The surface that this antibody covers is largely helical. One helical stretch of the target presents a mixture of charged, polar and small aliphatic side chains and runs into an acidic loop, while a second contributes aromatic and other nonpolar residues. The target is a NusG-like N-terminal domain-containing protein from Mycoplasmatota, possibly represented here by a single domain. All structures and outcomes below are computed, so the effects on binding, however reasonable, have not been measured.

Target sequence: MENEMKWYMVTTIRGKEEKVVESLKNRVVSESLEEVISEFKVAMVPHITPSGKFKERNMFPGYIFVKMVMTNEAWFIVSCWIIRSKNKTYTSF

Starting antibody Fv: VH: EVKLQESGGGLVQPGGSMKLSCVASGFDFEDFPMSWVRQSPEKGLEWVAEIGDIFAPNATHYAESVKGKFIISRDDSKSRLYLQMNSLRAEDTGIYYCVLIGFRGRYMEYWGQGTSVTVSS VL: DIQLTQSPAFMAASPGEKVTITCSVSSSKRYPRLHWYQQKSETSPKPWIYGTSNLASGVPVRFSGSGSGTSYSLTISSMEAEDAATYYCQQKYIGTPTFGGGTKLEIK

Modelled complex:
Amino acid sequence: MENEMKWYMVTTIRGKEEKVVESLKNRVVSESLEEVISEFKVAMVPHITPSGKFKERNMFPGYIFVKMVMTNEAWFIVSCWIIRSKNKTYTSF
Amino acid sequence: EVKLQESGGGLVQPGGSMKLSCVASGFDFEDFPMSWVRQSPEKGLEWVAEIGDIFAPNATHYAESVKGKFIISRDDSKSRLYLQMNSLRAEDTGIYYCVLIGFRGRYMEYWGQGTSVTVSS
Amino acid sequence: DIQLTQSPAFMAASPGEKVTITCSVSSSKRYPRLHWYQQKSETSPKPWIYGTSNLASGVPVRFSGSGSGTSYSLTISSMEAEDAATYYCQQKYIGTPTFGGGTKLEIK
């Protein structure tokens, strides 16, 4: 179960994904876990409105993406930010 | 300027209860985790409890010595942190500090002035 | 699980002396970080050194921190009267932060 860095899709507060990432990133730094929890993403993509303006849209509302090695330490931290929904808390890929 | 001010301490008999309060200003209180740390001559500095920000709903944790006795809570609309202390014993005597721990490109940590709790018969 | 042992518990130093305070950690974690606090009489602890070697805001450059694994130190290159205080180390790693027992530093 060794040390493979993977992306995990983690359930979170819909509409607050960027704040959740910032909050989680701050905790990862304070816990000195940067080498096992290395990246955080909100899936924002460019979108052109009907009026022609350039904006960003979240492709996966209610989710954030975390690149990490699944260790007990990484899970203990990340799980504090998860909103549980019918027993599903994360998905690896 | 970050300010944290504790209140609610005093003298209480063993077995009694007490609720500490901490008023926060100078930052967006709801965006940051908070904690309580206590200090006594016998045990020195001792972490007591932490509570997560609004985005970390499961980040509430207690020291084993106070688990089941103390309840940390926060009211983000009033920028207040609380510690409900129940079943107090002499070992709970000390100065209780409200603590902000965060990171904004650099490690940031602020402590209040403390409120004194004395558990004595 | 992590216990912090500070040494010495007490020391005194003359103005201008180099001071070294140590903090031993009971076990090495993969990515350890150690923090230091200064506390003067009747005041709250103040963050002093964070992440092993980074000075908190306002801390004089005569202070430095170093260490790795299970052994860490706080050094004052030239003692001044205002440096008399109690210094605490702290680890913050998953779950419970823990503190060392403190080193009381006095000026001779």

The heavy chain (HC) and light chain (LC) are each numbered sequentially, not by an antibody convention. In the starting model, CDR-H2 reaches both helical regions, from target Lys16 to Arg27 on one side and around target Cys80 and Trp81 on the other. CDR-H3 meets target Asn26 and Val29, and the LC loops lie against target Glu31 to Val36 and Glu73. Each step is compared with the baseline, the best design up to that point, and its replacements are discarded unless they improve on it.

The first step changes HC glutamate 50 to aspartate, which is expected to reduce affinity. Glu50, in CDR-H2, forms a salt bridge with target Arg27, whereas the variant cannot be placed on the target with confidence. Aspartate keeps the charge but is one methylene shorter, so the bridge probably depends on reach as well as charge.

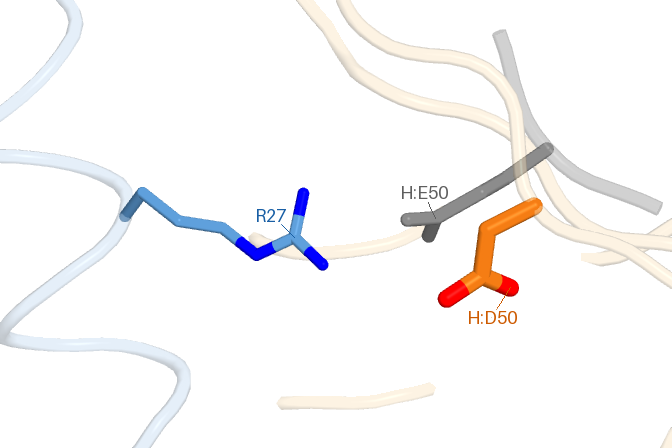
HC glutamate 50 to aspartate beside target Arg27, with the old side chain in gray, the new one in orange and the target in blue. In every panel, a dashed line is a polar contact in that particular model; a bond that most other predictions lack is treated as absent in the text.

Changing HC phenylalanine 55 to lysine, HC phenylalanine 103 to arginine and LC tyrosine 93 to phenylalanine together is predicted to be severely damaging. In the baseline, Phe55 of CDR-H2 rests on target Lys16, Lys19, Val20 and Ser23. Phe103 of CDR-H3 lies against target Asn26 and Val29, with a backbone hydrogen bond to the former, and Tyr93 of CDR-L3 hydrogen bonds to target Glu73. No reliable binding mode emerges for the variant. Trading two rings for positive charges and removing a hydroxyl could each contribute.

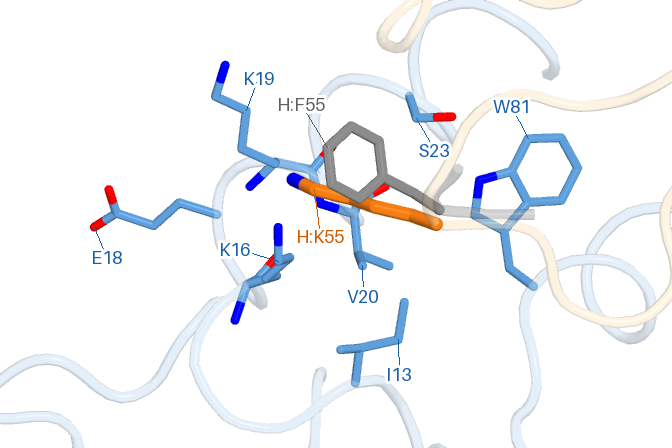
HC phenylalanine 55 to lysine, overlaid on the baseline pose near target Lys16, Lys19, Val20 and Ser23.

With HC aspartate 53 to asparagine, the design is inferior by the score. Asp53, in CDR-H2, hydrogen bonds to target Ser23, and the variant's position on the target is uncertain. Since the two side chains are almost the same size, the result suggests that a charged carboxylate suits this site better than a neutral amide.

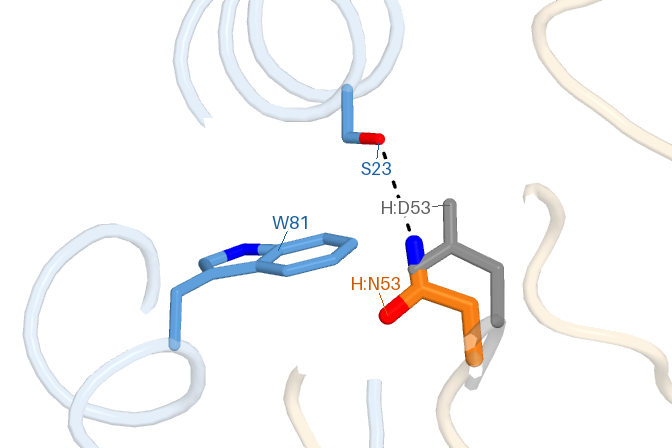
HC aspartate 53 to asparagine, shown with target Ser23 and Trp81.

The next step combines HC phenylalanine 55 to lysine, HC phenylalanine 103 to arginine and LC isoleucine 94 to phenylalanine, and is expected to reduce affinity greatly. Ile94, in CDR-L3, contacts target Glu73 and Phe76 and hydrogen bonds through its backbone to target Glu31. Again the modelling yields no dependable complex. Suspicion falls on the two recurring HC replacements, particularly a lysine placed beside two target lysines, but neither is tested alone.

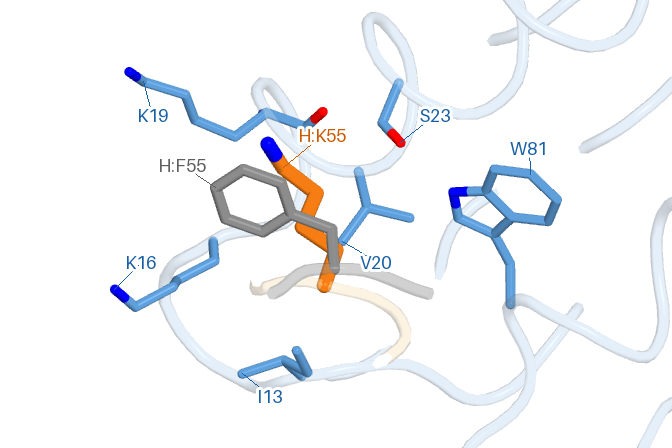
HC phenylalanine 55 to lysine, superimposed on the baseline pose among target Ile13, Lys16, Lys19 and Val20.

Replacing HC phenylalanine 55 to tyrosine is predicted to be strongly advantageous, and this variant becomes the baseline. The new ring covers the same target residues as the old, namely Lys16, Lys19, Val20 and Ser23, so the contacts do not explain the size of the gain. One possibility is that tyrosine preserves packing against the valine and the aliphatic parts of the lysines while its hydroxyl better suits the polar surroundings.

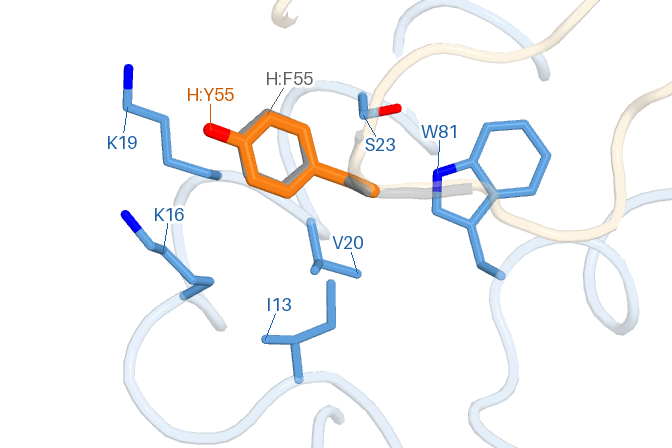
HC phenylalanine 55 to tyrosine, shown with target Lys16, Lys19, Val20 and Ser23.

On this background, the combination of HC aspartate 53 to asparagine, HC phenylalanine 103 to tyrosine and LC tyrosine 31 to phenylalanine is far inferior by the score. In the current baseline, Asp53 bonds to target Ser23, Phe103 leans on target Asn26, and Tyr31 of CDR-L1 lies against target Ser32. The variant has no well-defined placement. Asn53, already unfavorable alone, is a likely contributor, although the other two replacements may add to the loss.

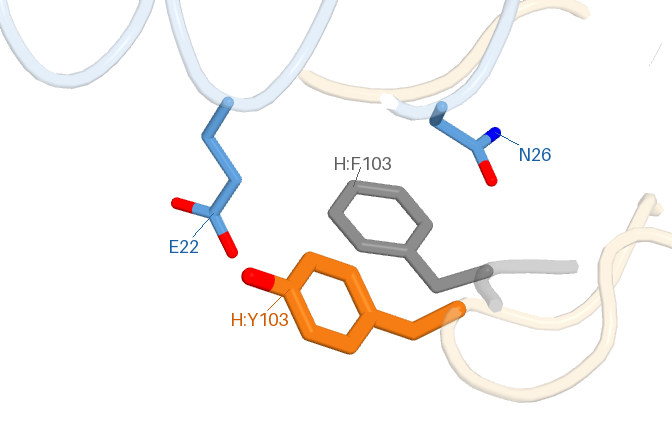
HC phenylalanine 103 to tyrosine, overlaid on the baseline pose beside target Glu22 and Asn26.

A step comprising HC aspartate 53 to glutamate, HC proline 57 to glutamine and LC arginine 33 to glycine is expected to lower affinity sharply. Glu53 keeps the bond to target Ser23, adds a salt bridge to target Arg27 and touches target Trp81. Gln57 exchanges the proline's contact with Trp81 for packing on target Ile83 and a hydrogen bond to the backbone of target Ile82. Nearby, HC Ala56 gains contact with target Cys80, but HC Asn58 loses its hold on Cys80 and Ile82. In CDR-L1, glycine gives up the arginine's bonds to target Val29 and Ser32 and its salt bridge to target Glu34. These losses apparently outweigh the new contacts.

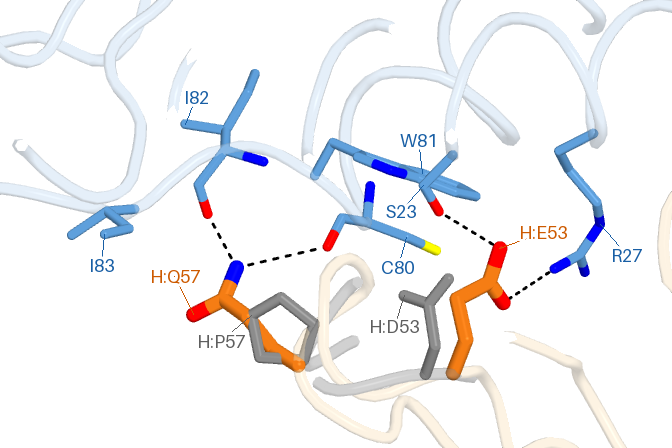
HC proline 57 to glutamine and HC aspartate 53 to glutamate, with target Ser23, Arg27 and Cys80 to Ile83.

HC isoleucine 101 to valine, in CDR-H3, is predicted to be damaging. The isoleucine has no persistent contact with the target, and the valine only grazes target Arg27. Direct contacts therefore offer little explanation, though the lost methyl group may help support the loop.

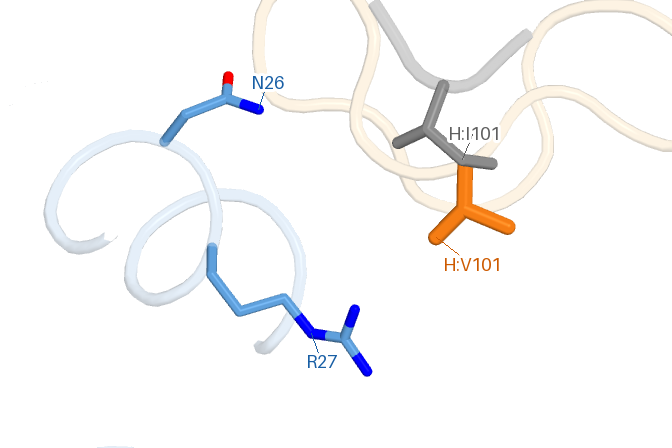
HC isoleucine 101 to valine, near target Asn26 and Arg27.

When HC aspartate 31 to glutamate, LC arginine 33 to threonine and LC isoleucine 94 to leucine are introduced together, the result is inferior by the score. In CDR-H1, Glu31 turns a marginal contact with target Lys19 into a salt bridge. Leu94 keeps the backbone bond to target Glu31 but shifts its packing from target Leu33 and Glu73 to Glu73, Phe76 and Ile77. LC Arg30 and LC Tyr93 also gain polar contacts with Glu73. Thr33, however, merely brushes target Ser32. Loss of the arginine's network is a plausible cause, but the leucine may share responsibility.

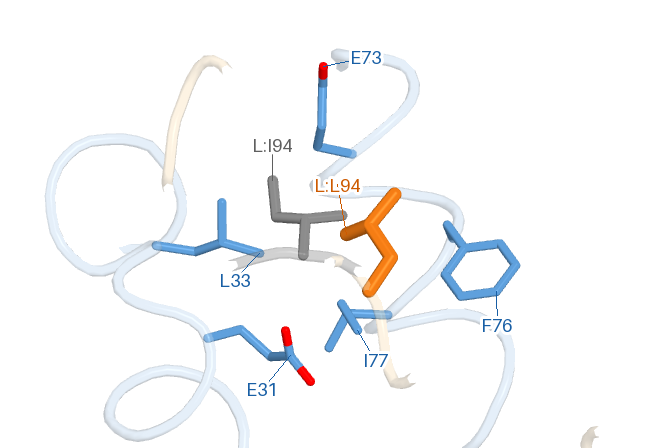
LC isoleucine 94 to leucine, among target Glu31, Leu33, Glu73, Phe76 and Ile77.

Taken alone, LC tyrosine 31 to phenylalanine is predicted to be tolerated, with essentially no change, and the baseline stays as it is. The tyrosine's contact with target Ser32 disappears and the phenylalanine makes no lasting one, which suggests that this contact contributes little.

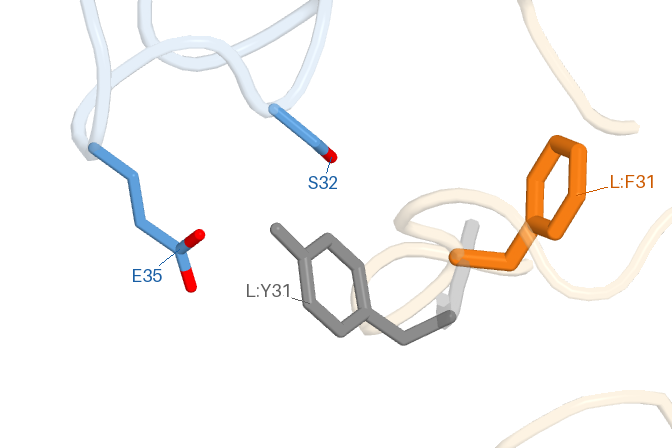
LC tyrosine 31 to phenylalanine, shown with target Ser32 and Glu35.

Introducing HC glutamate 50 to arginine, HC tyrosine 55 to arginine and LC tyrosine 93 to serine is expected to reduce affinity substantially. The baseline's Glu50 pairs with target Arg27 and its Tyr55 covers target Lys16 and Lys19, while Tyr93 only skims target Glu31. The variant finds no convincing orientation. Both new arginines would face positive target residues, making repulsion a reasonable, though unisolated, explanation.

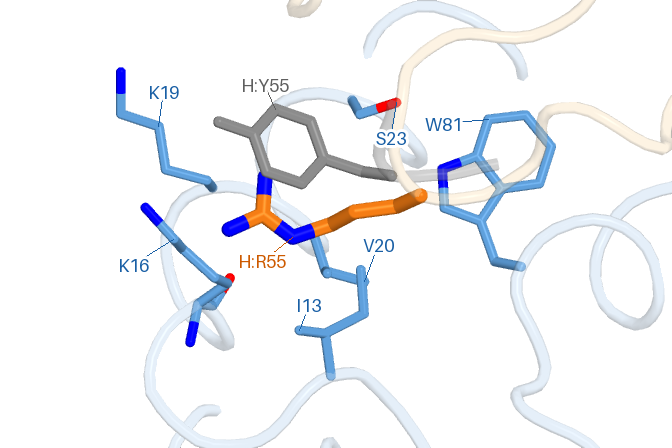
HC tyrosine 55 to arginine, laid over the baseline pose near target Lys16, Lys19, Val20 and Ser23.

The combination of LC tyrosine 31 to phenylalanine, LC lysine 92 to arginine and LC proline 97 to methionine is superior by the score, and all three replacements enter the baseline. In CDR-L3, Lys92 forms a salt bridge with target Glu31 while lying near the like charge of target Arg27. Arg92 retains both features and adds packing against Arg27 and target Ser30, with a hydrogen bond to the serine. LC Arg33 gains a further bond to target Ser32. Phe31 lacks the tyrosine's contact with Ser32, and neither proline nor methionine at 97 steadily touches the target. The broader guanidinium group of Arg92 is the most visible explanation, but an indirect effect of Met97 cannot be excluded.

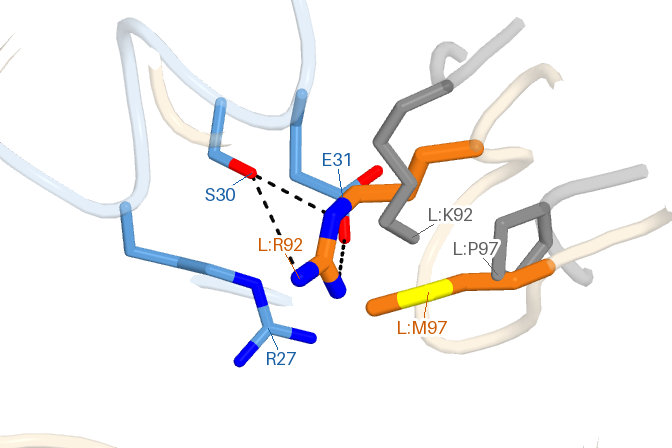
LC lysine 92 to arginine and LC proline 97 to methionine, with target Arg27, Ser30 and Glu31.

Applied to this baseline, HC aspartate 53 to asparagine is predicted to be highly damaging. The aspartate still bonds to target Ser23, and the amide variant again lacks a trustworthy placement. The improvements elsewhere evidently do not compensate for removing this carboxylate.

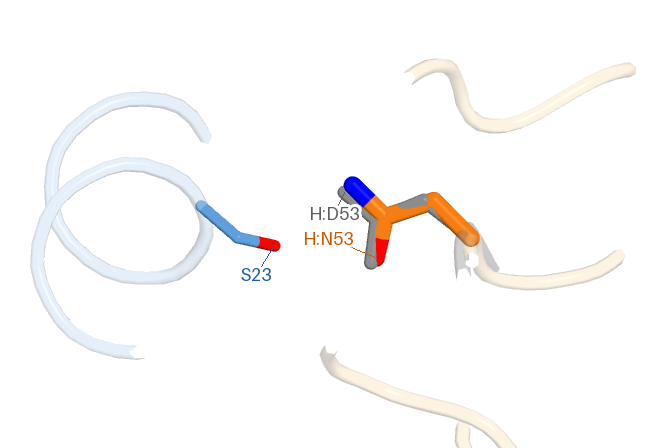
HC aspartate 53 to asparagine, overlaid on the baseline pose at target Ser23.

LC isoleucine 94 to leucine, now by itself, is expected to reduce affinity markedly. Ile94 sits among target Leu33, Glu73 and Phe76, its backbone bonded to target Glu31, whereas the leucine variant is not docked with any certainty. The two residues are isomers, so shape probably matters more than greasiness here. Leucine did pack at this site in the earlier combination, but that design also fell below its baseline.

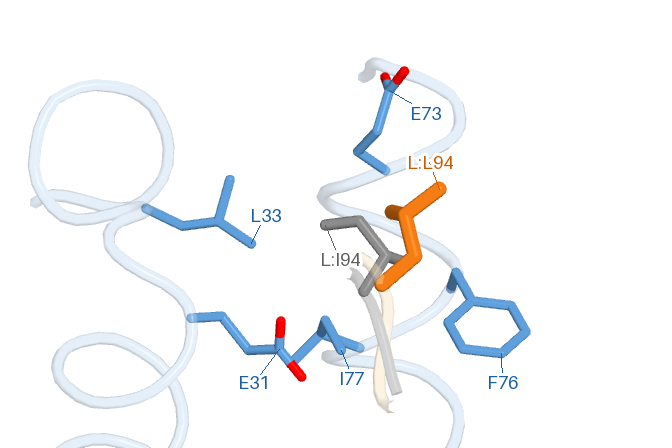
LC isoleucine 94 to leucine, superimposed on the baseline pose with target Glu31, Leu33, Glu73, Phe76 and Ile77.

For HC tyrosine 55 to asparagine, the design is much inferior by the score. The smaller side chain keeps target Lys19 and Val20 but no longer reaches target Lys16 or Ser23. HC Pro57 also loses its packing on target Trp81, and LC Arg92 its packing on target Arg27. The ring thus seems to steady the interface beyond its own contacts.

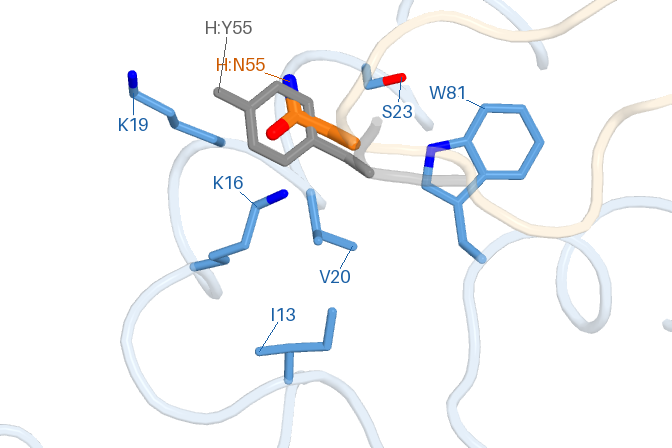
HC tyrosine 55 to asparagine, shown with target Lys16, Lys19, Val20, Ser23 and Trp81.

Changing LC arginine 33 to isoleucine is predicted to be damaging. The arginine hydrogen bonds to target Ser32 and the backbone of target Val29 and forms a salt bridge with target Glu34, while isoleucine keeps only a faint contact with Ser32. Together with the glycine and threonine variants, this suggests that the acidic loop favors a long, positive hydrogen bond donor.

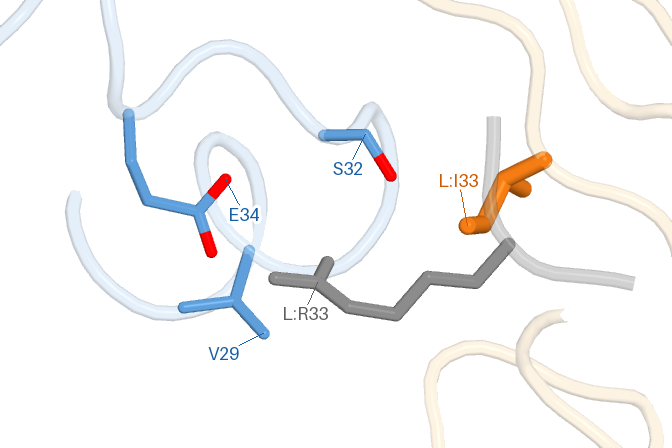
LC arginine 33 to isoleucine, beside target Val29, Ser32 and Glu34.

HC tyrosine 55 to aspartate is expected to cause a large drop in affinity. The tyrosine spans target Lys16, Lys19, Val20 and Ser23, and without it no credible complex is obtained. Although a negative charge might seem to complement the lysines, this site appears to need a broad aromatic surface more.

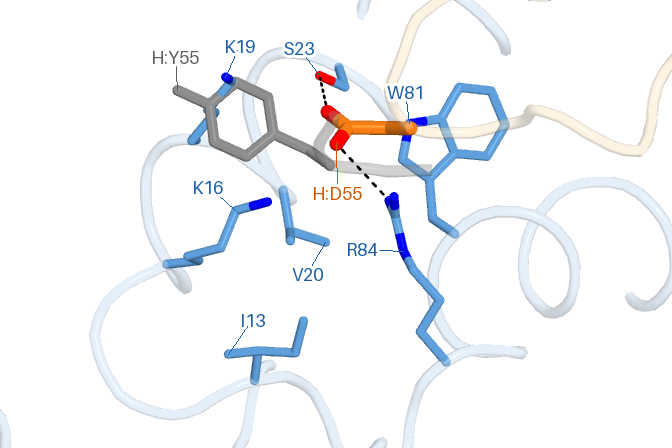
HC tyrosine 55 to aspartate, shown with target Lys16, Lys19, Val20, Ser23 and Arg84.

The best design overall carries HC Tyr55 with LC Phe31, Arg92 and Met97. It is far superior to the starting antibody by the score, although its predicted interface is only moderately confident.

Final sequence: VH: EVKLQESGGGLVQPGGSMKLSCVASGFDFEDFPMSWVRQSPEKGLEWVAEIGDIYAPNATHYAESVKGKFIISRDDSKSRLYLQMNSLRAEDTGIYYCVLIGFRGRYMEYWGQGTSVTVSS VL: DIQLTQSPAFMAASPGEKVTITCSVSSSKRFPRLHWYQQKSETSPKPWIYGTSNLASGVPVRFSGSGSGTSYSLTISSMEAEDAATYYCQQRYIGTMTFGGGTKLEIK

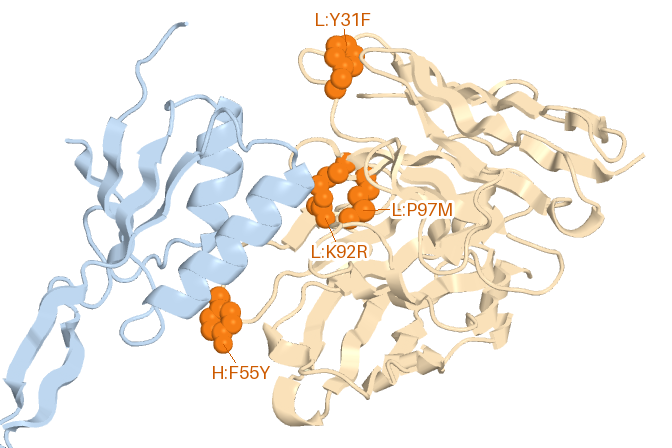
The whole final complex, with the target in pale blue, the antibody in pale orange and the side chains that differ from the start as orange spheres.

For this target, the predictions favor an aromatic ring at HC 55, preferably tyrosine, across target Lys16, Lys19, Val20 and Ser23. Beside it they favor glutamate at HC 50 for target Arg27 and aspartate at HC 53 for target Ser23. HC 56 to 59 hold the region around target Cys80 and Trp81, HC His61 meets target Phe76, and HC Arg106 meets target Asn26 and Val29, although none of these is tested individually. On the LC, the preferred residues are arginine at 33 for the loop bearing target Glu34, isoleucine at 94 against target Leu33 and Phe76, and probably arginine at 92 for target Ser30 and Glu31. LC 31 accepts either tyrosine or phenylalanine. The predictions argue against small or charged residues at HC 55, shortening HC Glu50 or Ile101, neutralizing HC Asp53, exchanging LC Ile94 for leucine, and giving up LC Arg33, even in designs that gain contacts elsewhere.